# Reading the interface of a nanobody designed against antibiotic biosynthesis monooxygenase

The starting design was a 122-residue nanobody (VHH) modeled against an antibiotic biosynthesis monooxygenase. All structures here were computed, so every effect on binding is a prediction, not a measurement.

Target sequence: MVIIYAEIDVDPAGQHETLANSVAFANESLGERGCIGYLFTLDSQKPGLMYVLERWENDEDLEAHMHTARSADFAKWMTGVARKVRVNRYTVSDDKSDSFRQASTELMGDSVET

Starting nanobody: QVQLVESGGGLVQPGGSLRLSCAASGFTISDYVIGWYRQAPGKQRELVARFVDGFPPYYADSVKGRFTISGDNAKNTVYLQMNSLKPEDTAVYYCNAESLPGLLFGGGPSYWGQGTQVTVSS

Co-folded model of the target and the binder:
Amino acid sequence: MVIIYAEIDVDPAGQHETLANSVAFANESLGERGCIGYLFTLDSQKPGLMYVLERWENDEDLEAHMHTARSADFAKWMTGVARKVRVNRYTVSDDKSDSFRQASTELMGDSVET
Amino acid sequence: QVQLVESGGGLVQPGGSLRLSCAASGFTISDYVIGWYRQAPGKQRELVARFVDGFPPYYADSVKGRFTISGDNAKNTVYLQMNSLKPEDTAVYYCNAESLPGLLFGGGPSYWGQGTQVTVSS
């Protein structure tokens, strides 16, 4: 699994319009192969600060997304509104969250196995 | 293979003008985000202006109305026209090229020029 974490600093005067356009891009992207999640949000205390969290099944599906015409156009538009962009890309080799869900499933069913 | 060469820096009096050039080779500027950054002694490097072909440029608040960024695709060059220069504009000015995917998703190439000195002093 691949995770994109980003921080985008924009002019606070335009932050809600920037967010709305970004959410529209994210909602279209959720229909793409390997897109597990795509979230934009604003910081509740720091005006103009946006966060992005993306989850992709693998590097191949993320790479395909990155090179679409839609992604290029969104990136170009963002260059005119973003003061700063900071991006981290993580490859996740292990996800231990399922240990909690697996235990809860076993408690709720007679023969539930994962 | 990718190279950015800044030029046009120098010494100028307050209220004067300079035109910086960023000549690119090894890629086409229309496929990249081109930024001008500056760094004064003891300060962090800061974004001044950003150019991408076909879209409105970005300007830092400190330079709006005084600086103009533009591109010439035929010369593969981005310009920064700096008017009404102030002592506070004194810095080394760097050109940067970043791939469009790299801007939002990371992992793309990012290239820097060597910088050109701008000094505003009477």

Residues are numbered sequentially along each chain, without an antibody numbering scheme.

The nanobody sat mainly on the target's helical stretch from S71 to G80. In CDR1, V33 touched target T79. In CDR2, R50 hydrogen-bonded to the backbone of T79 and A82, V52 and F55 met K76, and Y58 lay against G80 and R83. CDR3 spread L100, P101, L103, L104 and F105 across the helical surface and onto neighboring strands.

Each variant carried one substitution in the nanobody and was compared with the incumbent, the best design up to that point.

## 1. F105A

With F105A, predicted affinity fell sharply. The CDR3 phenylalanine had rested against target E54, H65 and M66, where a strand meets a helix. The variant could not be placed reliably, but a methyl group would probably leave most of the ring's space empty.

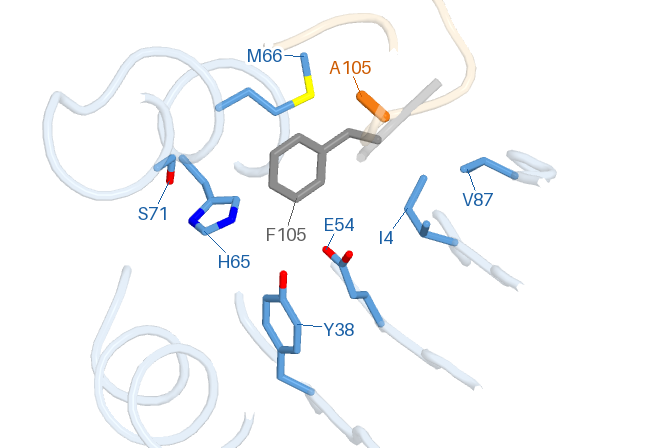
F105A is shown with the old side chain in gray, the new one in orange and target residues, including E54, H65 and M66, in blue. Throughout, dashed lines are the polar contacts of just the one model drawn; the discussion ignores those that don't recur across predictions.

## 2. G106M

G106M brought a large fall in predicted affinity. This CDR3 glycine had only grazed target M66, V87 and R89, and the variant's position was uncertain. Methionine may have crowded the site, or the loop may need a backbone shape that glycine adopts more easily.

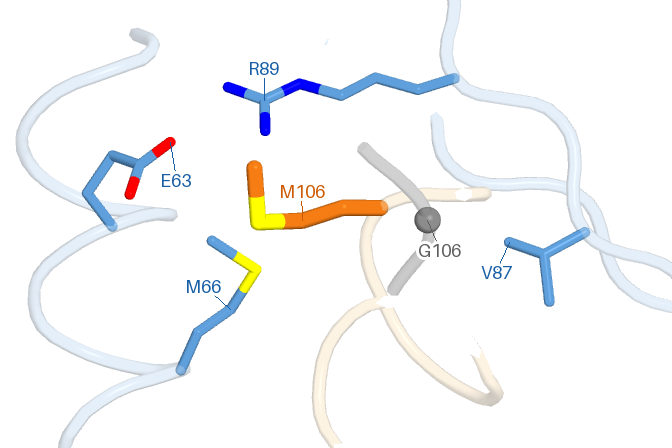
G106M is shown near target M66, V87 and R89.

## 3. Y58T

Predicted affinity fell with Y58T. The CDR2 tyrosine had covered target G80 and R83 at the end of the helix. No dependable binding arrangement emerged, though a short, branched threonine seems ill suited to replacing a broad ring.

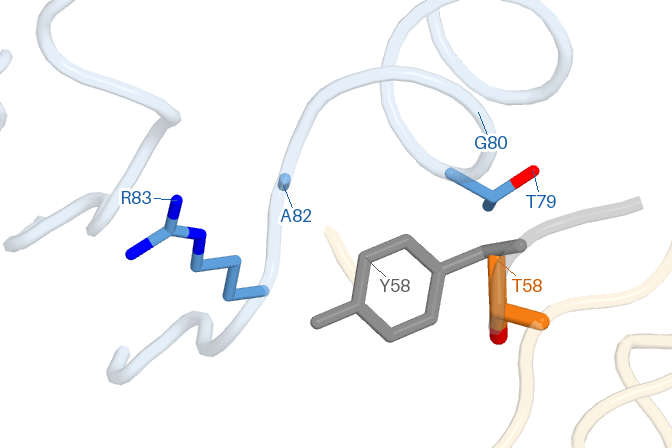
Y58T is shown beside target G80 and R83.

## 4. Y58E

Y58E lowered predicted affinity. Glutamate could in principle pair with target R83, but the modeled complex was too uncertain to support that. As with threonine, losing the ring over G80 and R83 was a plausible cost.

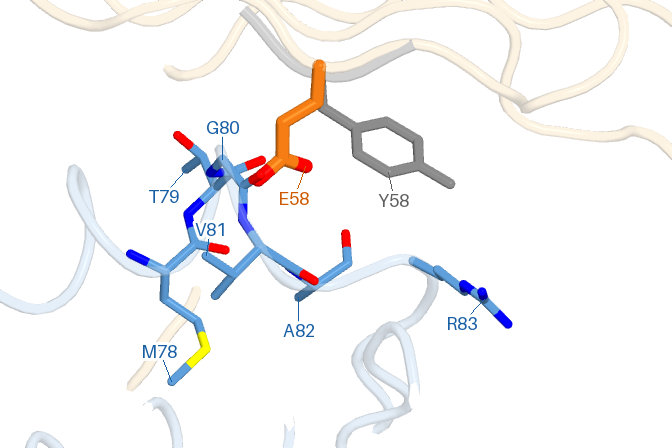
Y58E, laid onto the earlier design's pose, is shown near target G80, A82 and R83.

## 5. R50I

For R50I, predicted affinity fell steeply. The CDR2 arginine had leaned on target T79 and hydrogen-bonded to the backbone of T79 and A82. The variant's placement was unresolved, but an isoleucine side chain cannot donate hydrogen bonds to the carbonyls typically exposed at a helix end.

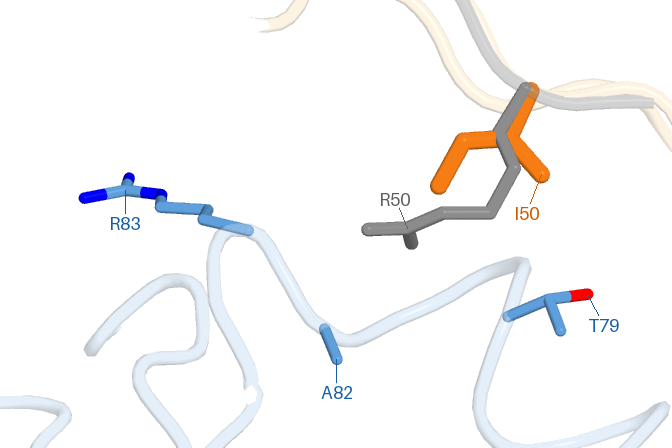
R50I, laid onto the earlier design's pose, is shown with target T79, A82 and R83.

## 6. F55W

F55W left predicted affinity essentially unchanged. In CDR2, tryptophan kept phenylalanine's contacts with target K76 and W77 and added a hydrogen bond to the K76 backbone, while nanobody L103 lost touch with target V85. The larger ring apparently fitted without a net benefit, and F55 was kept.

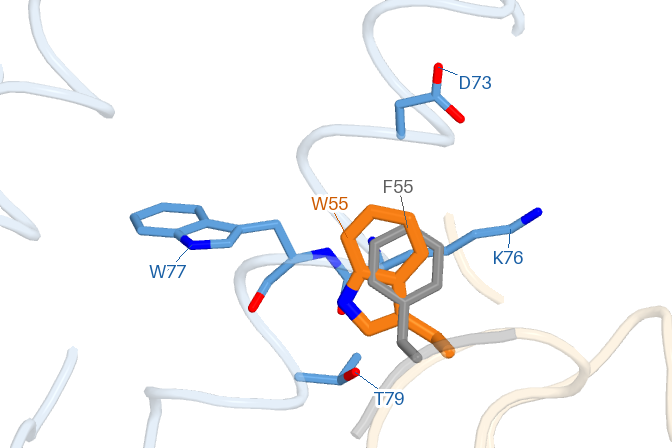
F55W is shown against target K76 and W77.

## 7. L104S

Predicted affinity dropped heavily with L104S. This CDR3 leucine had nestled against F74, A75 and M78, a nonpolar face of the target helix. The variant yielded no trustworthy geometry, but a small polar serine would be expected to cover that face poorly.

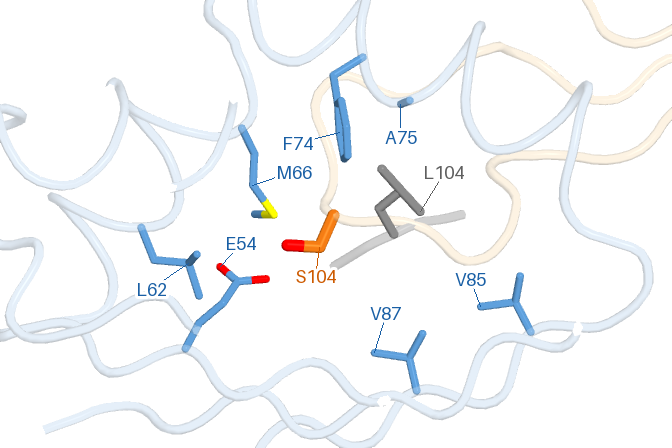
L104S is shown near target F74, A75 and V85.

## 8. R50T

R50T produced a fall in predicted affinity, and the variant's placement was uncertain. Threonine can donate a hydrogen bond, but it is probably too short to reach the backbone of target T79 and A82 as arginine had.

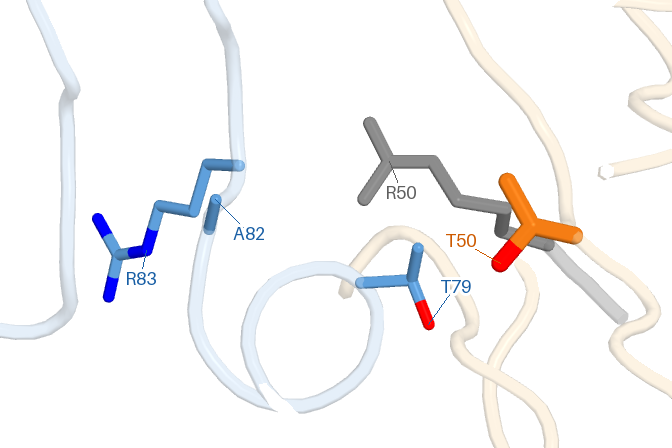
R50T is shown with target T79, A82 and R83.

## 9. V33I

With V33I, predicted affinity held roughly steady. Both side chains touched only target T79, so the extra carbon found no new partner for CDR1. The starting design remained the incumbent.

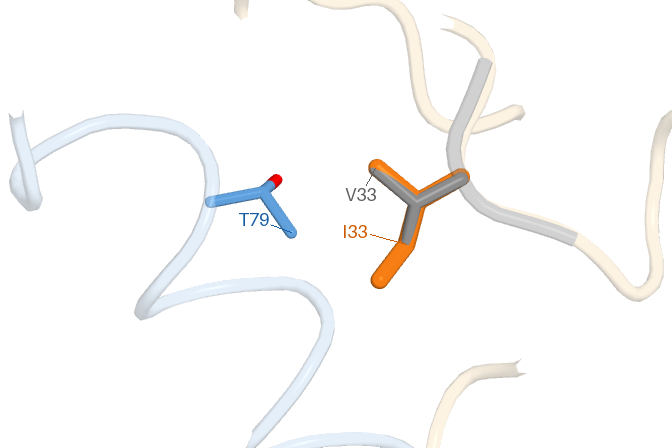
V33I is shown beside target T79.

## 10. L103F

L103F raised predicted affinity substantially. The CDR3 leucine had contacted target T79 and V85. Phenylalanine kept both and also reached M78, which nanobody L104 ceased to touch. The broader ring probably filled the largely nonpolar space between helix and strand more completely. This variant became the incumbent.

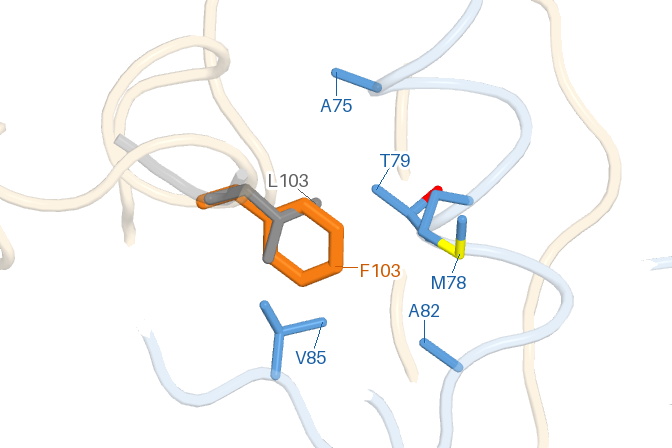
L103F is shown among target M78, T79 and V85.

## 11. F105Y

Predicted affinity rose with F105Y, made on the L103F background. In the incumbent, F105 had touched target E54, H65, M66 and S71. Tyrosine stayed against E54 and M66, left S71, reached I4, and hydrogen-bonded to Y38, E54 and H65. Elsewhere, nanobody F55 gained contact with target D73, and L104 recovered M78.

The added hydroxyl probably satisfied the site's polar groups while the ring preserved the packing. L103F/F105Y became the incumbent.

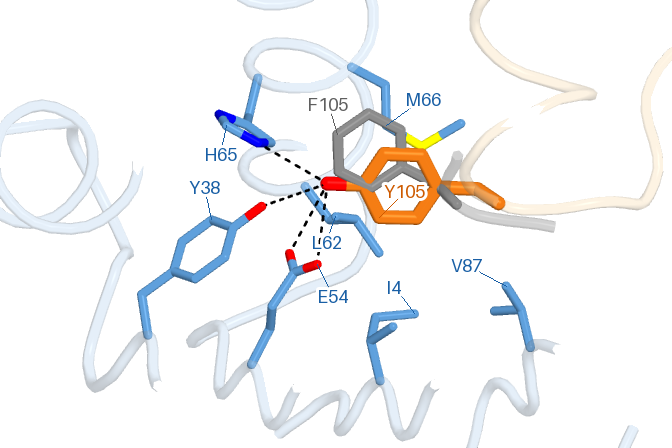
F105Y is shown with target I4, Y38, E54, H65 and M66.

## 12. Y105D

Y105D caused a large fall in predicted affinity. Aspartate kept contact with target M66 but lost tyrosine's hydrogen bonds and placed a negative charge near E54. Nanobody D61 also came close to the like-charged target D11, while L104 picked up V85. Repulsion probably compounded the loss of the ring.

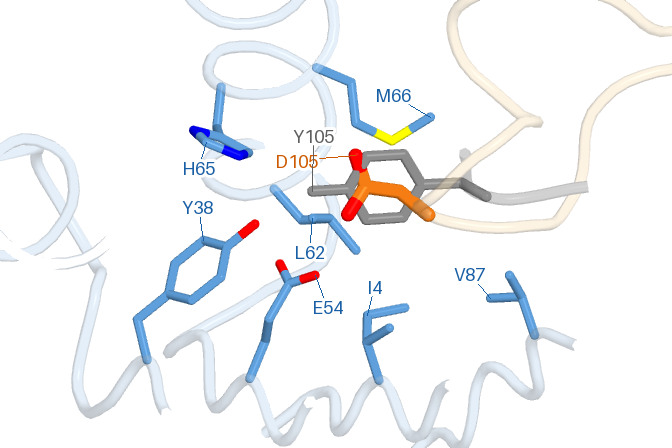
Y105D is shown near target Y38, E54, H65 and M66.

## 13. Y58R

Predicted affinity fell markedly with Y58R. Arginine retained the incumbent's contacts with target G80, A82 and R83, and added contact with V81, a salt bridge to D11 and a hydrogen bond to the A82 backbone. However, its positive charge sat near R83. Nanobody Y105 also lost its hydrogen bond to target E54 while settling against H65, and F55 lost D73. The new interactions apparently could not offset these costs and the missing ring.

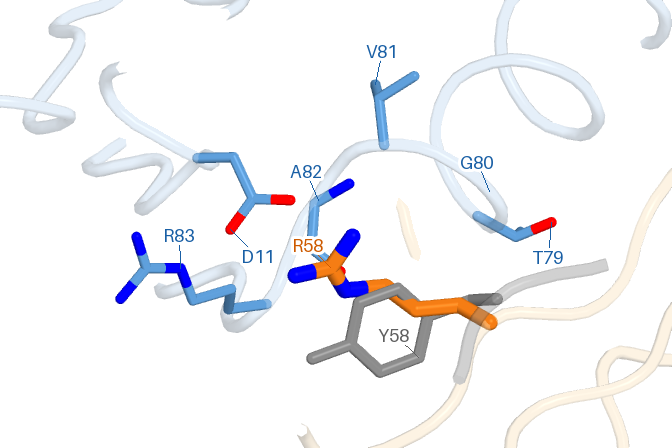
Y58R is shown with target D11, G80, A82 and R83.

## 14. R50N

With R50N, predicted affinity fell a long way. Asparagine made no consistent contact with the target, forfeiting arginine's hold on T79 and A82. Together with the isoleucine and threonine results, this suggested that the position needs length as well as hydrogen-bond donors.

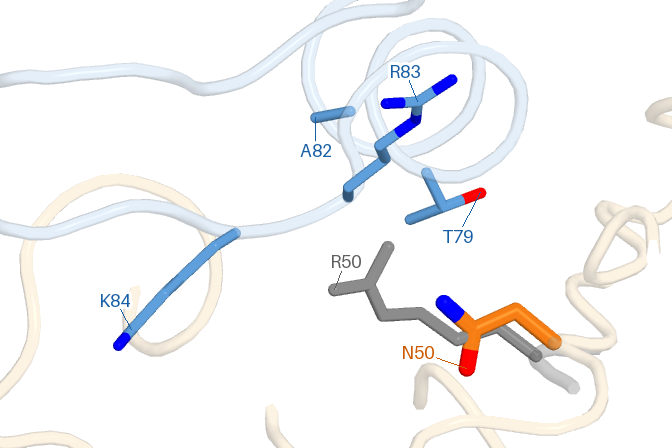
R50N is shown near target T79, A82 and R83.

## 15. Y105R

Y105R sharply reduced predicted affinity. Arginine formed a salt bridge with target E54, hydrogen-bonded to H65 and touched M66, while nanobody L104 gained V85. Tyrosine's contact with I4 and hydrogen bond to Y38 were gone. Since alanine and both charges fared badly here, the site appeared to depend on an aromatic shape.

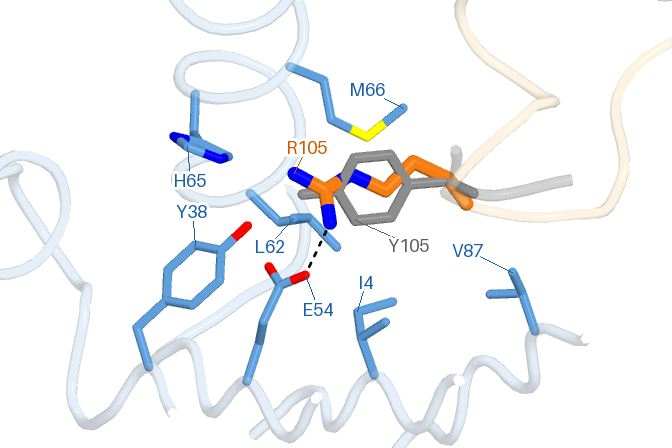
Y105R is shown among target I4, Y38, E54, H65 and M66.

## 16. Y58A

Predicted affinity fell considerably with Y58A. Alanine touched target G80 but no longer reached A82 or R83, and nanobody F55 lost D73. With no charge introduced, the result pointed to the value of the surface that tyrosine had covered.

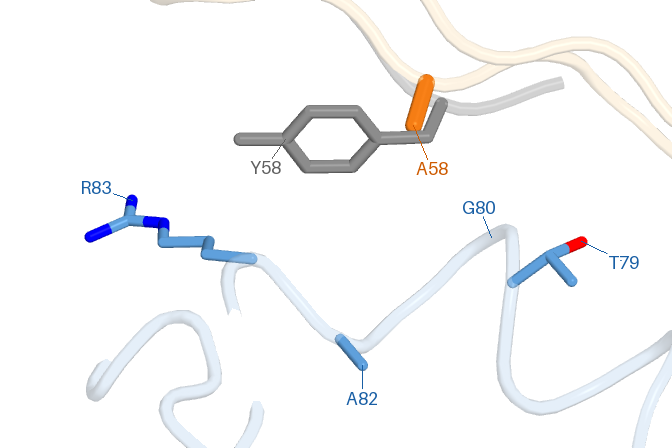
Y58A is shown beside target G80, A82 and R83.

## 17. Y58N

Y58N led to a steep fall in predicted affinity. Asparagine touched target G80 and hydrogen-bonded to the backbone of T79 and A82, but gave up tyrosine's packing against A82 and R83. Nanobody F55 again lost D73. As with arginine, new polar bonds seemed a poor exchange for the ring.

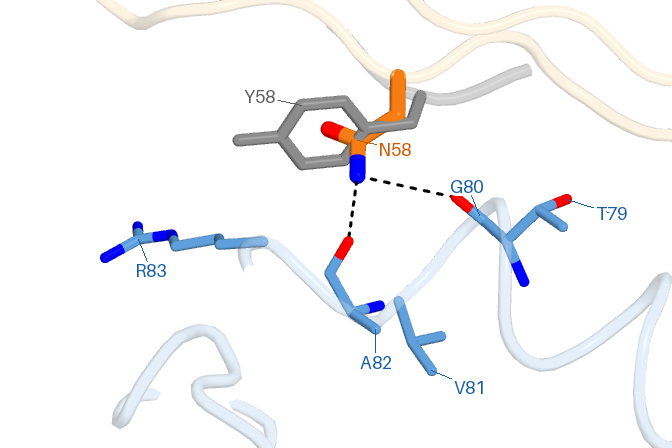
Y58N is shown with target T79, G80, A82 and R83.

## What this target wants from a binder

The best design was L103F/F105Y, with a confidently modeled interface and a predicted affinity far above that of the starting nanobody.

Final nanobody: QVQLVESGGGLVQPGGSLRLSCAASGFTISDYVIGWYRQAPGKQRELVARFVDGFPPYYADSVKGRFTISGDNAKNTVYLQMNSLKPEDTAVYYCNAESLPGFLYGGGPSYWGQGTQVTVSS

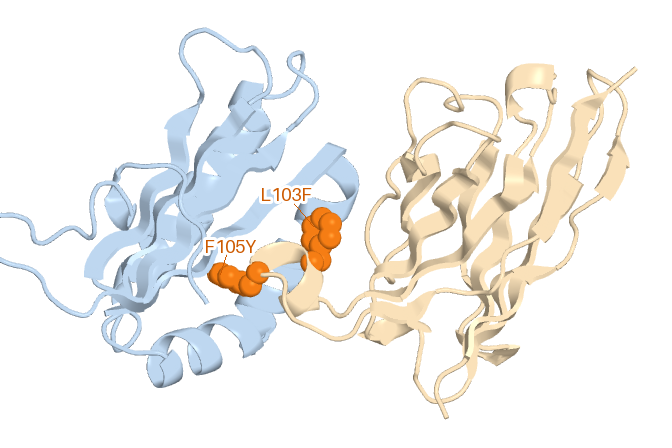
The final complex is shown with the target in pale blue, the nanobody in pale orange and the substituted side chains, F103 and Y105, as orange spheres.

In CDR3, the predictions favor large side chains matched to the surface beneath them. Phenylalanine at 103 suits target M78, T79 and V85, and leucine at 104 suits the nonpolar F74, A75 and M78. Tyrosine at 105 combines packing against I4 and M66 with hydrogen bonds to Y38, E54 and H65. Glycine was preferred at 106, although only methionine was tried in its place.

In CDR2, they favor a long arginine at 50 to reach the backbone of target T79 and A82, and tyrosine at 58 to cover G80, A82 and R83. Position 55 accepted either aromatic residue tried, and CDR1 position 33 accepted valine or isoleucine. The final model also showed nanobody D53 hydrogen-bonding through its backbone to target K76, and framework D61 forming a salt bridge with R83, but neither position was tested.

The predictions argue against shortening R50, making 104 small and polar, adding bulk at 106, or trading the rings at 58 and 105 for small or charged side chains. On this surface, new hydrogen bonds were favored when the aromatic packing was kept, and even a salt bridge did not make up for losing it.